Q: A tryptophan stands out among the many tyrosines at this site on the target, a BACON domain-containing protein from Mangrovibacterium diazotrophicum. What can be said about a helical minibinder of 83 residues placed against it?

Target: MKKLVIFLGCVFALVACSNEEQVDGLWDDIIKLSTKEVSLAATGGSATITTEGESWWVYGASLDDDIYYYDAVELDLSSAPYTLDEDQFSIERSDLTTIVVSMDANTTGAERTLIVYLEAGDYFDSIKVTQAAN

Starting binder: MKKELIKLIKQYLKEYLGTFEDREYQRIFKKALGMLISAVRNDNLDIAEQAIDYLKKQGERYPGNDDMEFIKDIGYELYEKIQ

Structure prediction before any mutation:
């Protein structure tokens, strides 16, 4: 009885100390996107988003149920400038603090959602682009 | 609730990160749970779903590995708590 209670108390104390030392700096927002949600017309277009951070990269995207991974590209995605071109959209990093997301005209008859996934160290964020139905 | 869930995910990282024998599994675990922390912090279920898709992809890359299966189990458990 007393052994089990004492053991659990000691574990909590150790975790609390370790947690306090490491925690809040590692997962803080160091990207600081100017916006995380934008809308585009059914006819397509582009949105420009800026960041306060310079040290991030695009690691993936999804267009509705279609998922894109950028872990095998030979380009250094933490650099700039570059463009990731896909059939229905593109993701341009025009400089270290600027990302331009473009979509082709929507011909699906339904609203579509493009999500661009960003990483900076251990912090993750996304930009959601909602495109109107045609 | 949000803060408590983030603390739980951070506790899993502190408890298990150093127990994986290969740095590749340490990297996968850290990335997946980092996505889940960010998902909770930002109220962003899309990042949480992406973390699960990431873990499924890594499970296919390392089939039958005990550490990889453990990481997937933790990730799926945490995802259920987030949604």
């Amino acid at each position: 009885m007393k052994k089990l209670v004492i053991f659990l108390g000691c574990v909590f104390a150790l975790v609390a100390c370790s947690n306090e030392e490491q925690v809040d700096g590692l997962w803080d927002d160091i990207i600081k996107l100017s916006t995380k949600e934008v809308s585009l017309a059914a006819t397509g277009g582009s949105a420009t988003i800026t960041t306060e951070g310079e040290s991030w990269w695009v690691y993936g995207a999804s267009l509705d149920d279609d998922i894109y991974y950028y872990d095998a590209v030979e380009l250094d995605l933490s650099s700039a400038p570059y463009t990731l071109d896909e059939d229905q959209f593109s993701i341009e990093r025009s400089d270290l603090t600027t990302i331009v997301v473009s979509m082709d005209a929507n011909t699906t008859g339904a609203e579509r959602t493009l999500i661009v996934y960003l990483e900076a160290g251990d912090y993750f964020d996304s930009i959601k682009v909602t495109q109107a139905a045609n | 609730m949000k803060k408590e869930l983030i603390k739980l995910i951070k506790q899993y990282l502190k408890e298990y990160l150093g127990t994986f024998e290969d740095r590749e599994y340490q990297r996968i675990f850290k990335k997946a749970l980092g996505m889940l922390i960010s998902a909770v912090r930002n109220d962003n279920l899309d990042i949480a779903e992406q973390a699960i898709d990431y873990l499924k992809k890594q499970g296919e890359r390392y089939p039958g590995n005990d550490d990889m299966e453990f990481i997937k189990d933790i990730g799926y458990e945490l995802y259920e708590k987030i949604q």

A: All structures and binding effects here are computed, and none is measured. Substitutions are in the binder, and the residues they contact are the target's. Each design is compared with the working design, the best so far.

Q: What does serine in place of Asp53 do, in helix 3?

A: Asp53 rests against target Ile67. The substitution is predicted to boost binding and enters the working design. Serine only grazes Ile67 and Tyr69, so the benefit may come from removing a charge beside a nonpolar surface.

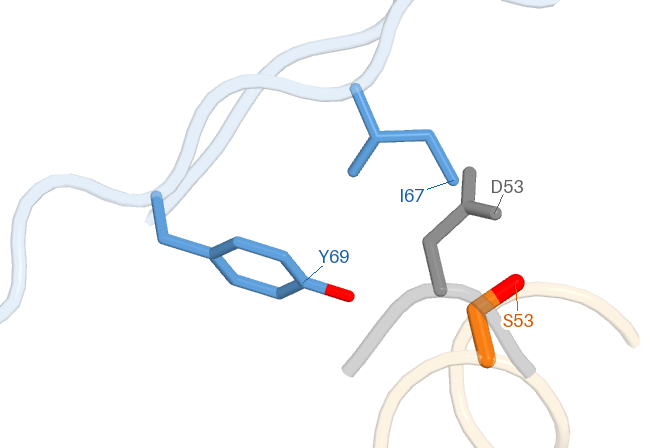
Serine in place of Asp53 near Ile67 and Tyr69, with the old side chain gray, the new one orange and target residues blue. These views use one predicted model apiece and draw its polar contacts as dashes; the description keeps to bonds found in a majority of the models.

Q: And glutamine in place of Lys7, with arginine in place of Leu13?

A: In helix 1, Lys7 touches target Glu20 and Leu13 lies against Trp27. Predicted affinity decreases, and the binder has no reliable placement. Losing a nonpolar partner for the tryptophan could be responsible, though neither substitution appears alone.

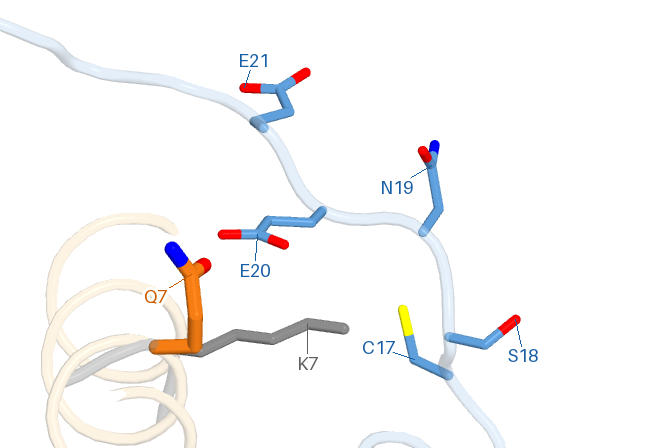
Overlay of glutamine in place of Lys7, near target residues Cys17 to Glu21.

Q: What about threonine in place of Gln11?

A: Gln11 makes no lasting contact with the target. The substitution is predicted to be neutral and is left out. Threonine finds no partner either.

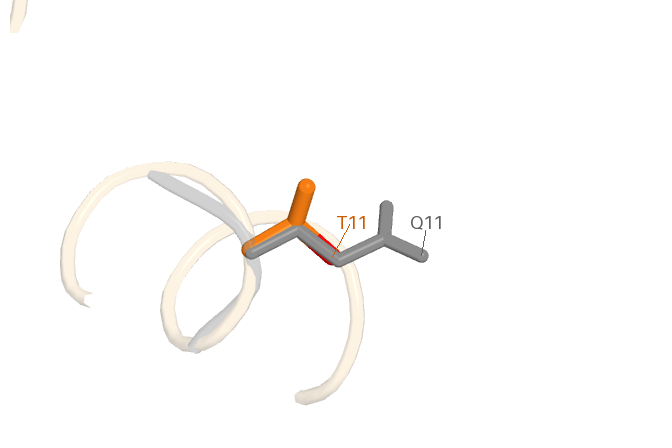
Overlay of threonine in place of Gln11, with no target residue close enough to draw.

Q: Suppose there is leucine in place of Tyr12, isoleucine in place of Met35 and arginine in place of Asn44?

A: Tyr12 touches target Phe7, Met35 covers Tyr59 and Phe124, and Asn44, in a loop, hydrogen-bonds to Ser126. This design is predicted to bind far more weakly, and its position is uncertain. Bulky arginine may be unable to reproduce the short asparagine's bond, but all three substitutions are suspects.

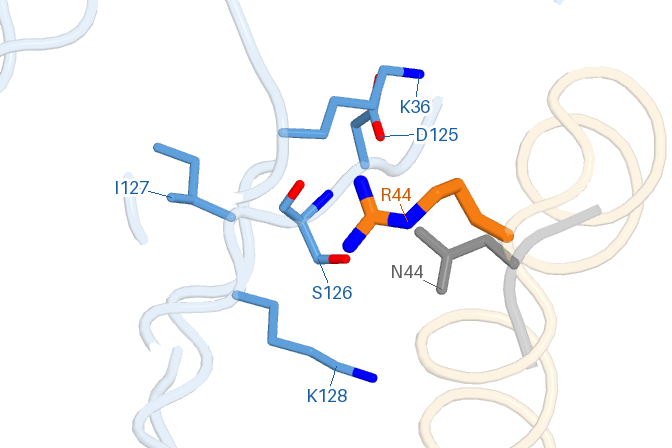
Overlay of arginine in place of Asn44, near target Lys36, Ser126 and Lys128.

Q: How about phenylalanine in place of Tyr16, glutamate in place of Ser38 and lysine in place of Glu77?

A: Tyr16 contacts target Ile6 and Phe7, hydrogen-bonding to the former's backbone. Ser38, in helix 2, sits against Phe124 and bonds to its backbone, while Glu77 has no steady partner. The combination is predicted to diminish binding, leaving no dependable arrangement. Two hydroxyl groups that bond to the target disappear, and either could matter.

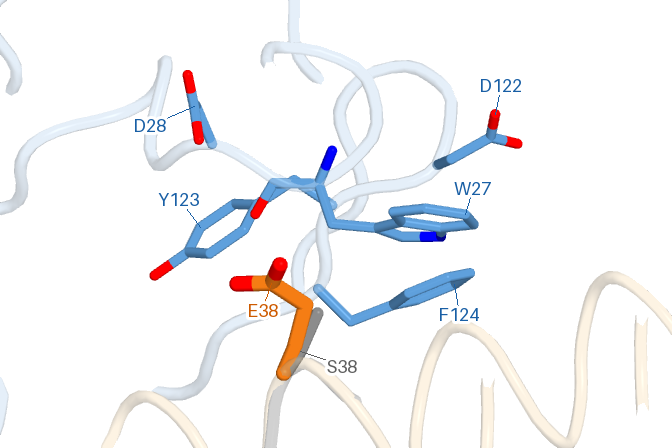
Overlay of glutamate in place of Ser38, near target Trp27, Asp28 and Phe124.

Q: What of valine in place of Thr19, arginine in place of Ser38 and arginine in place of Phe70?

A: Thr19 is free of the target, Ser38 holds the Phe124 backbone, and Phe70 touches target Lys3. Predicted affinity decreases sharply, with no trustworthy placement. Long side chains of either charge at position 38 accompany losses, suggesting a cramped spot, although other substitutions come along both times.

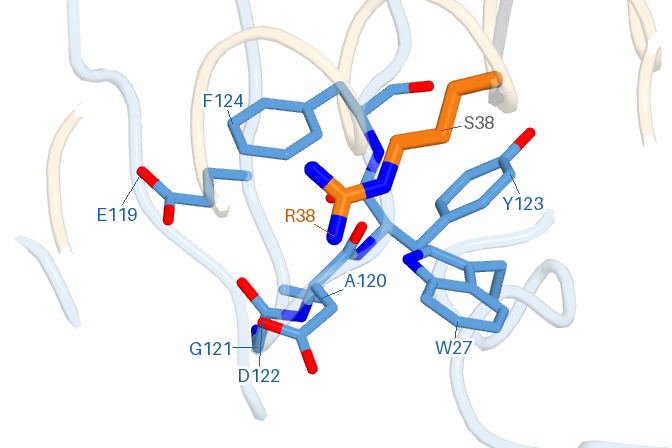
Overlay of arginine in place of Ser38, near target Trp27, Asp122 and Phe124.

Q: And glutamate in place of Lys14, plus glutamate in place of Asp46?

A: Lys14 brushes target Glu21, while Asp46 touches Ile115 and forms a salt bridge with Lys128. The pair is predicted to be deleterious, and the binding arrangement is unresolved. Glu14 might repel the acidic stretch nearby, or the extra length at 46 might spoil the bridge.

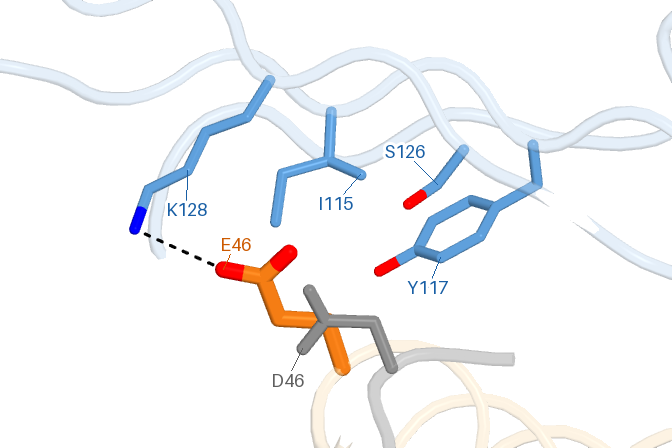
Glutamate in place of Asp46, with target Ile115, Tyr117, Ser126 and Lys128.

Q: What happens with leucine in place of Lys10, methionine in place of Gly34 and phenylalanine in place of Gln50?

A: Lys10 lies on target Trp27, Gly34 scarcely reaches Trp27, Asp122 and Phe124, and Gln50 touches Tyr117. Predicted affinity increases greatly, and all three join the working design. The binder shifts, with Leu10 meeting Val23 and Met34 meeting Trp27 and Asp122. Phe50 nestles among Tyr59, Gly60, Ile67, Tyr69 and Tyr117, and binder Asp46 gains a backbone hydrogen bond to Tyr117. Burying more nonpolar surface probably helps, though the credit cannot be divided.

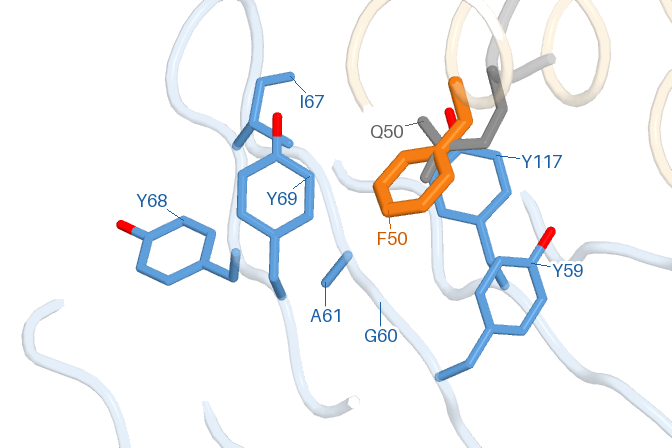
Phenylalanine in place of Gln50, among target Tyr59, Ile67, Tyr69 and Tyr117.

Q: What about alanine in place of Met35?

A: Met35 spans target Tyr59 and Phe124. The alanine design is predicted to bind more tightly and becomes the working design. Ala35 keeps only the Phe124 contact, and the binder moves again. A small side chain may let the helix settle better, which would also fit the earlier loss involving isoleucine here.

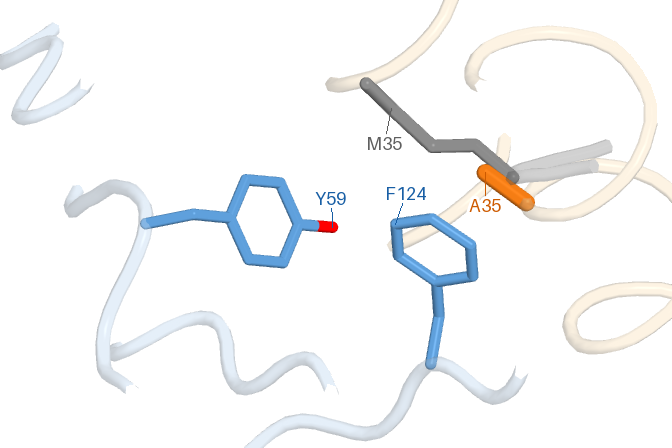
Alanine in place of Met35, beside target Tyr59 and Phe124.

Q: And arginine in place of Lys30, leucine in place of Ile47 and threonine in place of Ser53?

A: Lys30 forms a salt bridge with target Asp122, Ile47 touches Phe124 and Asp125, and Ser53 now has a backbone hydrogen bond with Tyr69. Predicted affinity holds steady, so the working design stays. All those interactions survive, while Leu47 adds Tyr117 and Ser126 and Thr53 adds Ile67. Similar chemistry seems tolerated, but extra contacts need not bring a gain.

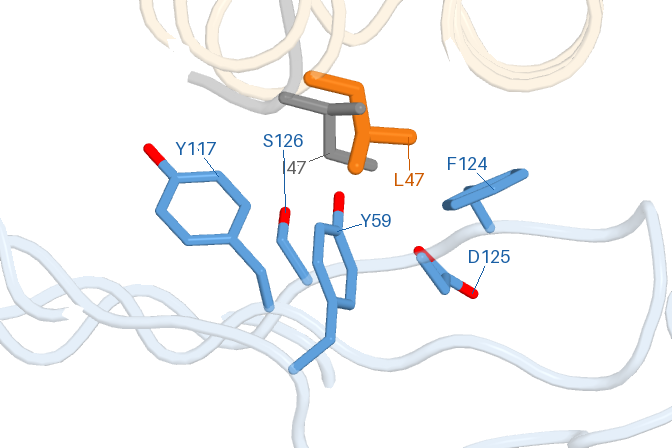
Leucine in place of Ile47, near target Tyr117, Phe124, Asp125 and Ser126.

Q: What does arginine in place of Phe50 do?

A: Phe50 occupies the target's tyrosine-rich patch around Ile67. This substitution alone is predicted to diminish binding severely, and no convincing placement remains. Arginine can stack on aromatic rings, but partly burying its charge probably costs too much.

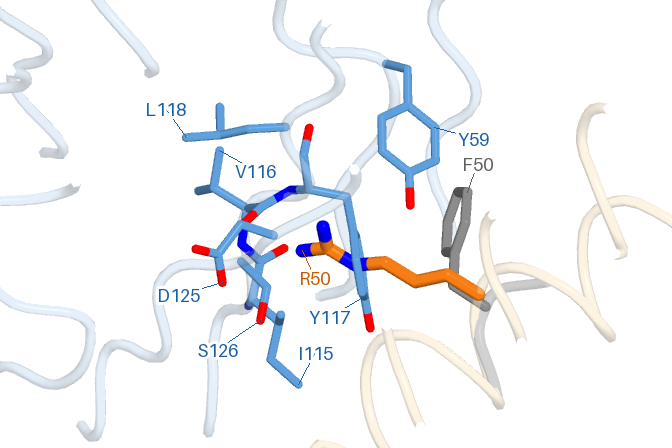
Overlay of arginine in place of Phe50, near target Tyr59, Ile115 and Tyr117.

Q: And lysine in place of Met34, with glutamate in place of Phe50?

A: Met34 touches target Asp122, and Phe50 fills that same patch. The design is predicted to bind much more weakly, again without a reliable position. Lysine's share is unknown, but the patch appears to prefer a nonpolar ring to either charge.

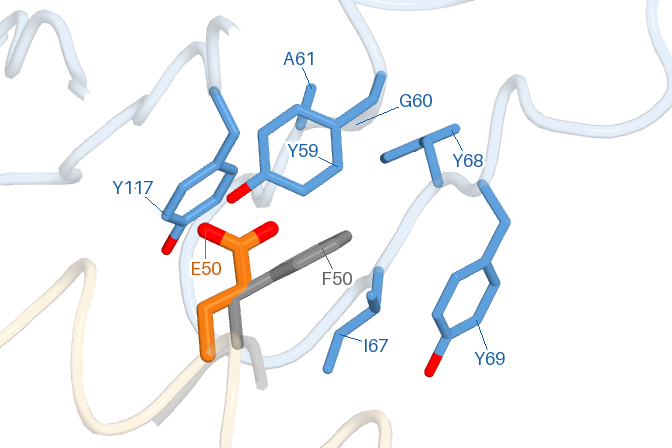
Overlay of glutamate in place of Phe50, among target Tyr59, Ile67, Tyr69 and Tyr117.

Q: How about glutamate in place of Lys7 and glutamate in place of Tyr54?

A: Lys7 has no steady contact at this stage, and Tyr54 just skims target Tyr69. The pair is predicted to be beneficial and is carried forward. Glu7 stays unengaged, Glu54 lies against Tyr59 and Tyr69, and binder Ser53 gains another hydrogen bond to Tyr69. A better fit along the patch's edge is plausible, though neither substitution is isolated.

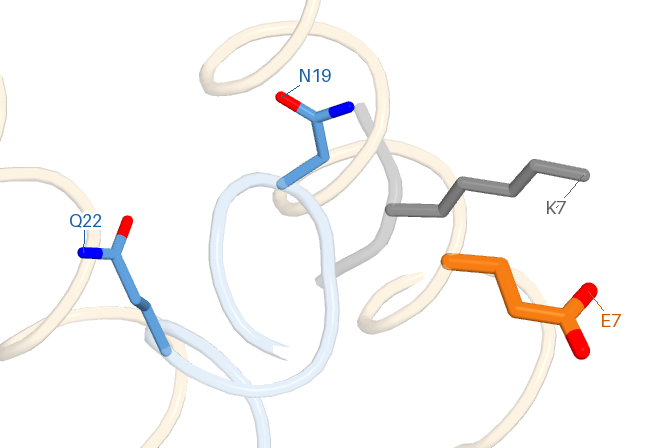
Glutamate in place of Lys7, near target Asn19 and Gln22.

Q: What of glutamine in place of Arg41, glutamine in place of Phe70 and isoleucine in place of Lys72?

A: Arg41 hydrogen-bonds to the backbone of target Trp27 and forms a salt bridge with Asp28. The other two, in helix 4, lack steady contacts. The set is predicted to be neutral and is not kept. Gln41 loses the bridge but retains the hydrogen bond and leans on Trp27, perhaps compensating. Gln70 and Ile72 remain unengaged.

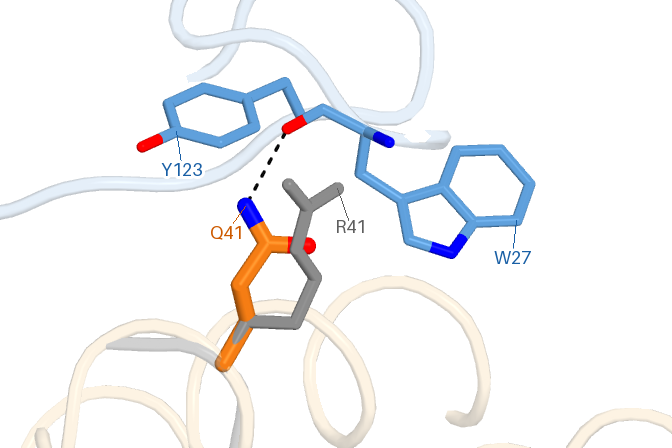
Overlay of glutamine in place of Arg41, beside target Trp27 and Tyr123.

Q: And phenylalanine in place of Leu10, with isoleucine in place of Arg41?

A: Leu10 now rests on target Trp27, while Arg41 holds its backbone and Asp28. Predicted affinity decreases steeply, and the placement is uncertain. Isoleucine's side chain cannot donate that hydrogen bond, and phenylalanine may crowd the tryptophan. Either could account for the loss.

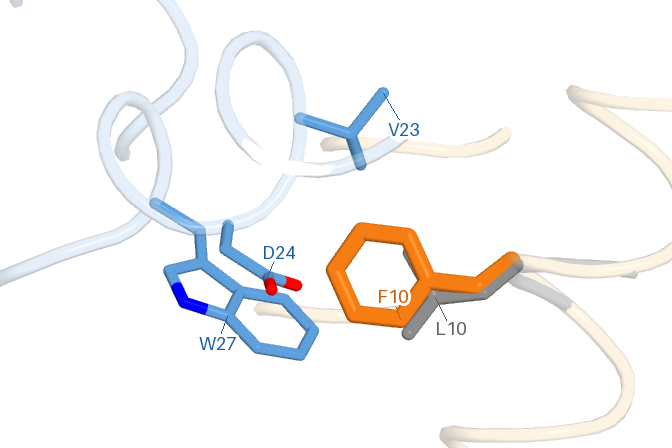
Overlay of phenylalanine in place of Leu10, near target Val23, Asp24 and Trp27.

Q: What about glutamine in place of Arg41 by itself?

A: It replaces the same links to target Trp27 and Asp28. Predicted affinity is essentially unchanged, so arginine stays. Glutamine again bonds to the Trp27 backbone and touches that residue, suggesting the salt bridge is dispensable.

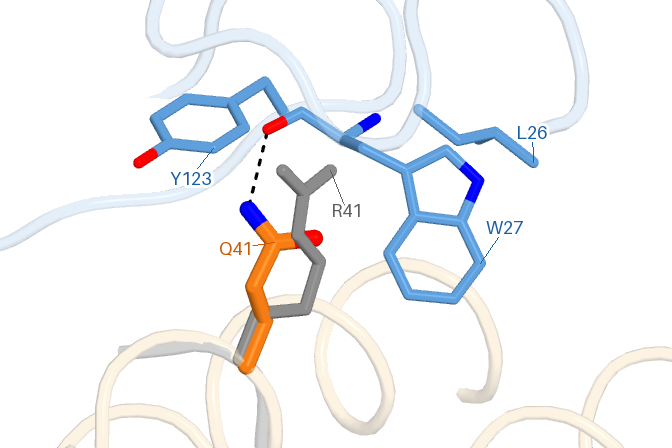
Overlay of glutamine in place of Arg41, with target Leu26, Trp27 and Tyr123.

Q: And histidine in place of Lys57?

A: Lys57 lies along target Tyr69. The substitution is predicted to be neutral and is passed over. Histidine preserves that contact, which may suffice, although binder Ser53 loses one hydrogen bond to Tyr69.

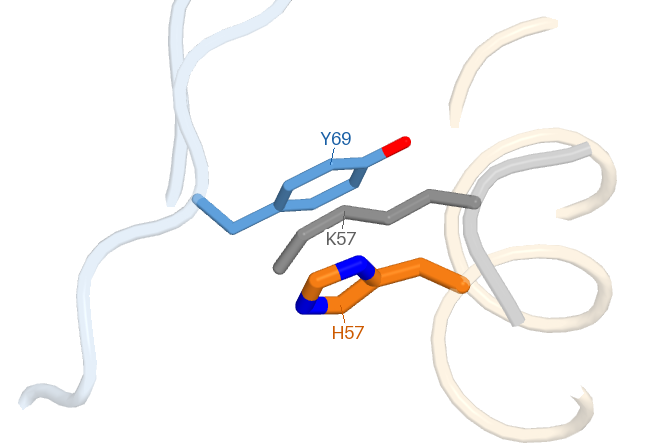
Histidine in place of Lys57, beside target Tyr69.

Q: Suppose there is lysine in place of Gln58, lysine in place of Arg61 and phenylalanine in place of Tyr79?

A: None of the original three steadily touches the target. Predicted binding stays level, and the working design stands. The replacements make no lasting contacts either, which probably explains why.

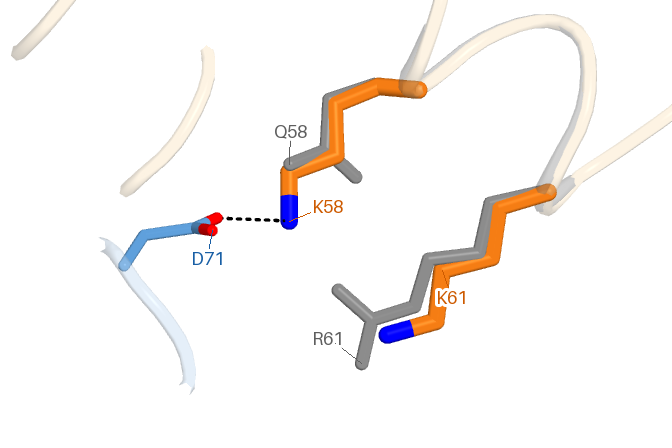
Overlay of lysine in place of Gln58 and lysine in place of Arg61, with target Asp71.

Q: What does proline in place of Gly18 do?

A: Gly18, in helix 1, has no regular target partner. The substitution is predicted to be neutral and is not adopted. Proline also stays clear of the target, and although it often disrupts helices, no cost to predicted binding shows here.

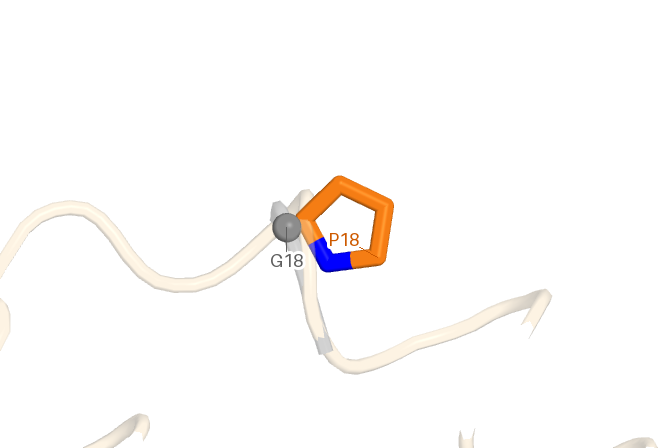
Overlay of proline in place of Gly18, with no target residue close enough to draw.

Q: Which design comes out best overall?

A: The working design with Glu7, Leu10, Met34, Ala35, Phe50, Ser53 and Glu54. It is predicted to bind far more tightly than the starting binder, with a confidently modelled interface.

Final binder: MKKELIELILQYLKEYLGTFEDREYQRIFKKALMALISAVRNDNLDIAEFAISELKKQGERYPGNDDMEFIKDIGYELYEKIQ

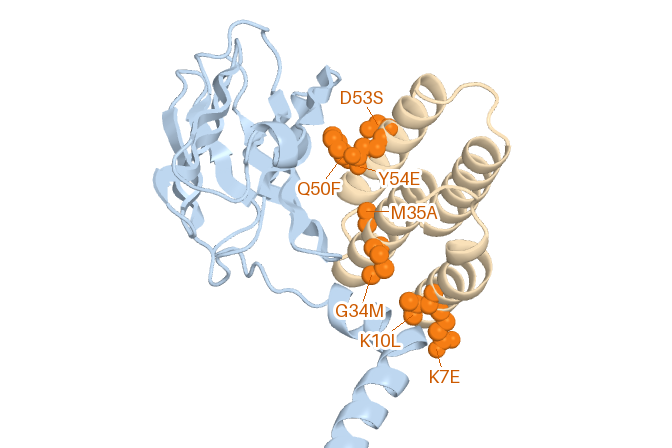
The whole final complex, with the target pale blue, the binder pale orange and side chains that differ from the start as orange spheres.

Q: So what does this target want from a binder?

A: The predictions favor nonpolar cover for its aromatic surfaces. The clearest case is phenylalanine at binder position 50, among target Tyr59, Ile67, Tyr69 and Tyr117. Binder Leu10, Met34 and Ile37 surround target Trp27, while small Ala35 and an isoleucine or leucine at 47 meet Phe124. Beside target Tyr69, they favor a small uncharged residue at 53, and glutamate fits at 54.

Polar links complete the modelled interface: binder Ser38 to the target's Phe124 backbone, a donor such as arginine or glutamine at 41 to the Trp27 backbone, and Asn42 and Asn44 to Tyr123 and Ser126. Binder Lys30, Lys31 and Asp46 pair with target Asp122, Glu119 and Lys128.

The predictions argue most firmly against trading Phe50 for a charged residue. More tentatively, since these come in combinations, they disfavor long charged side chains at 38 or 44, and a nonpolar residue at 41 alongside a larger one at 10.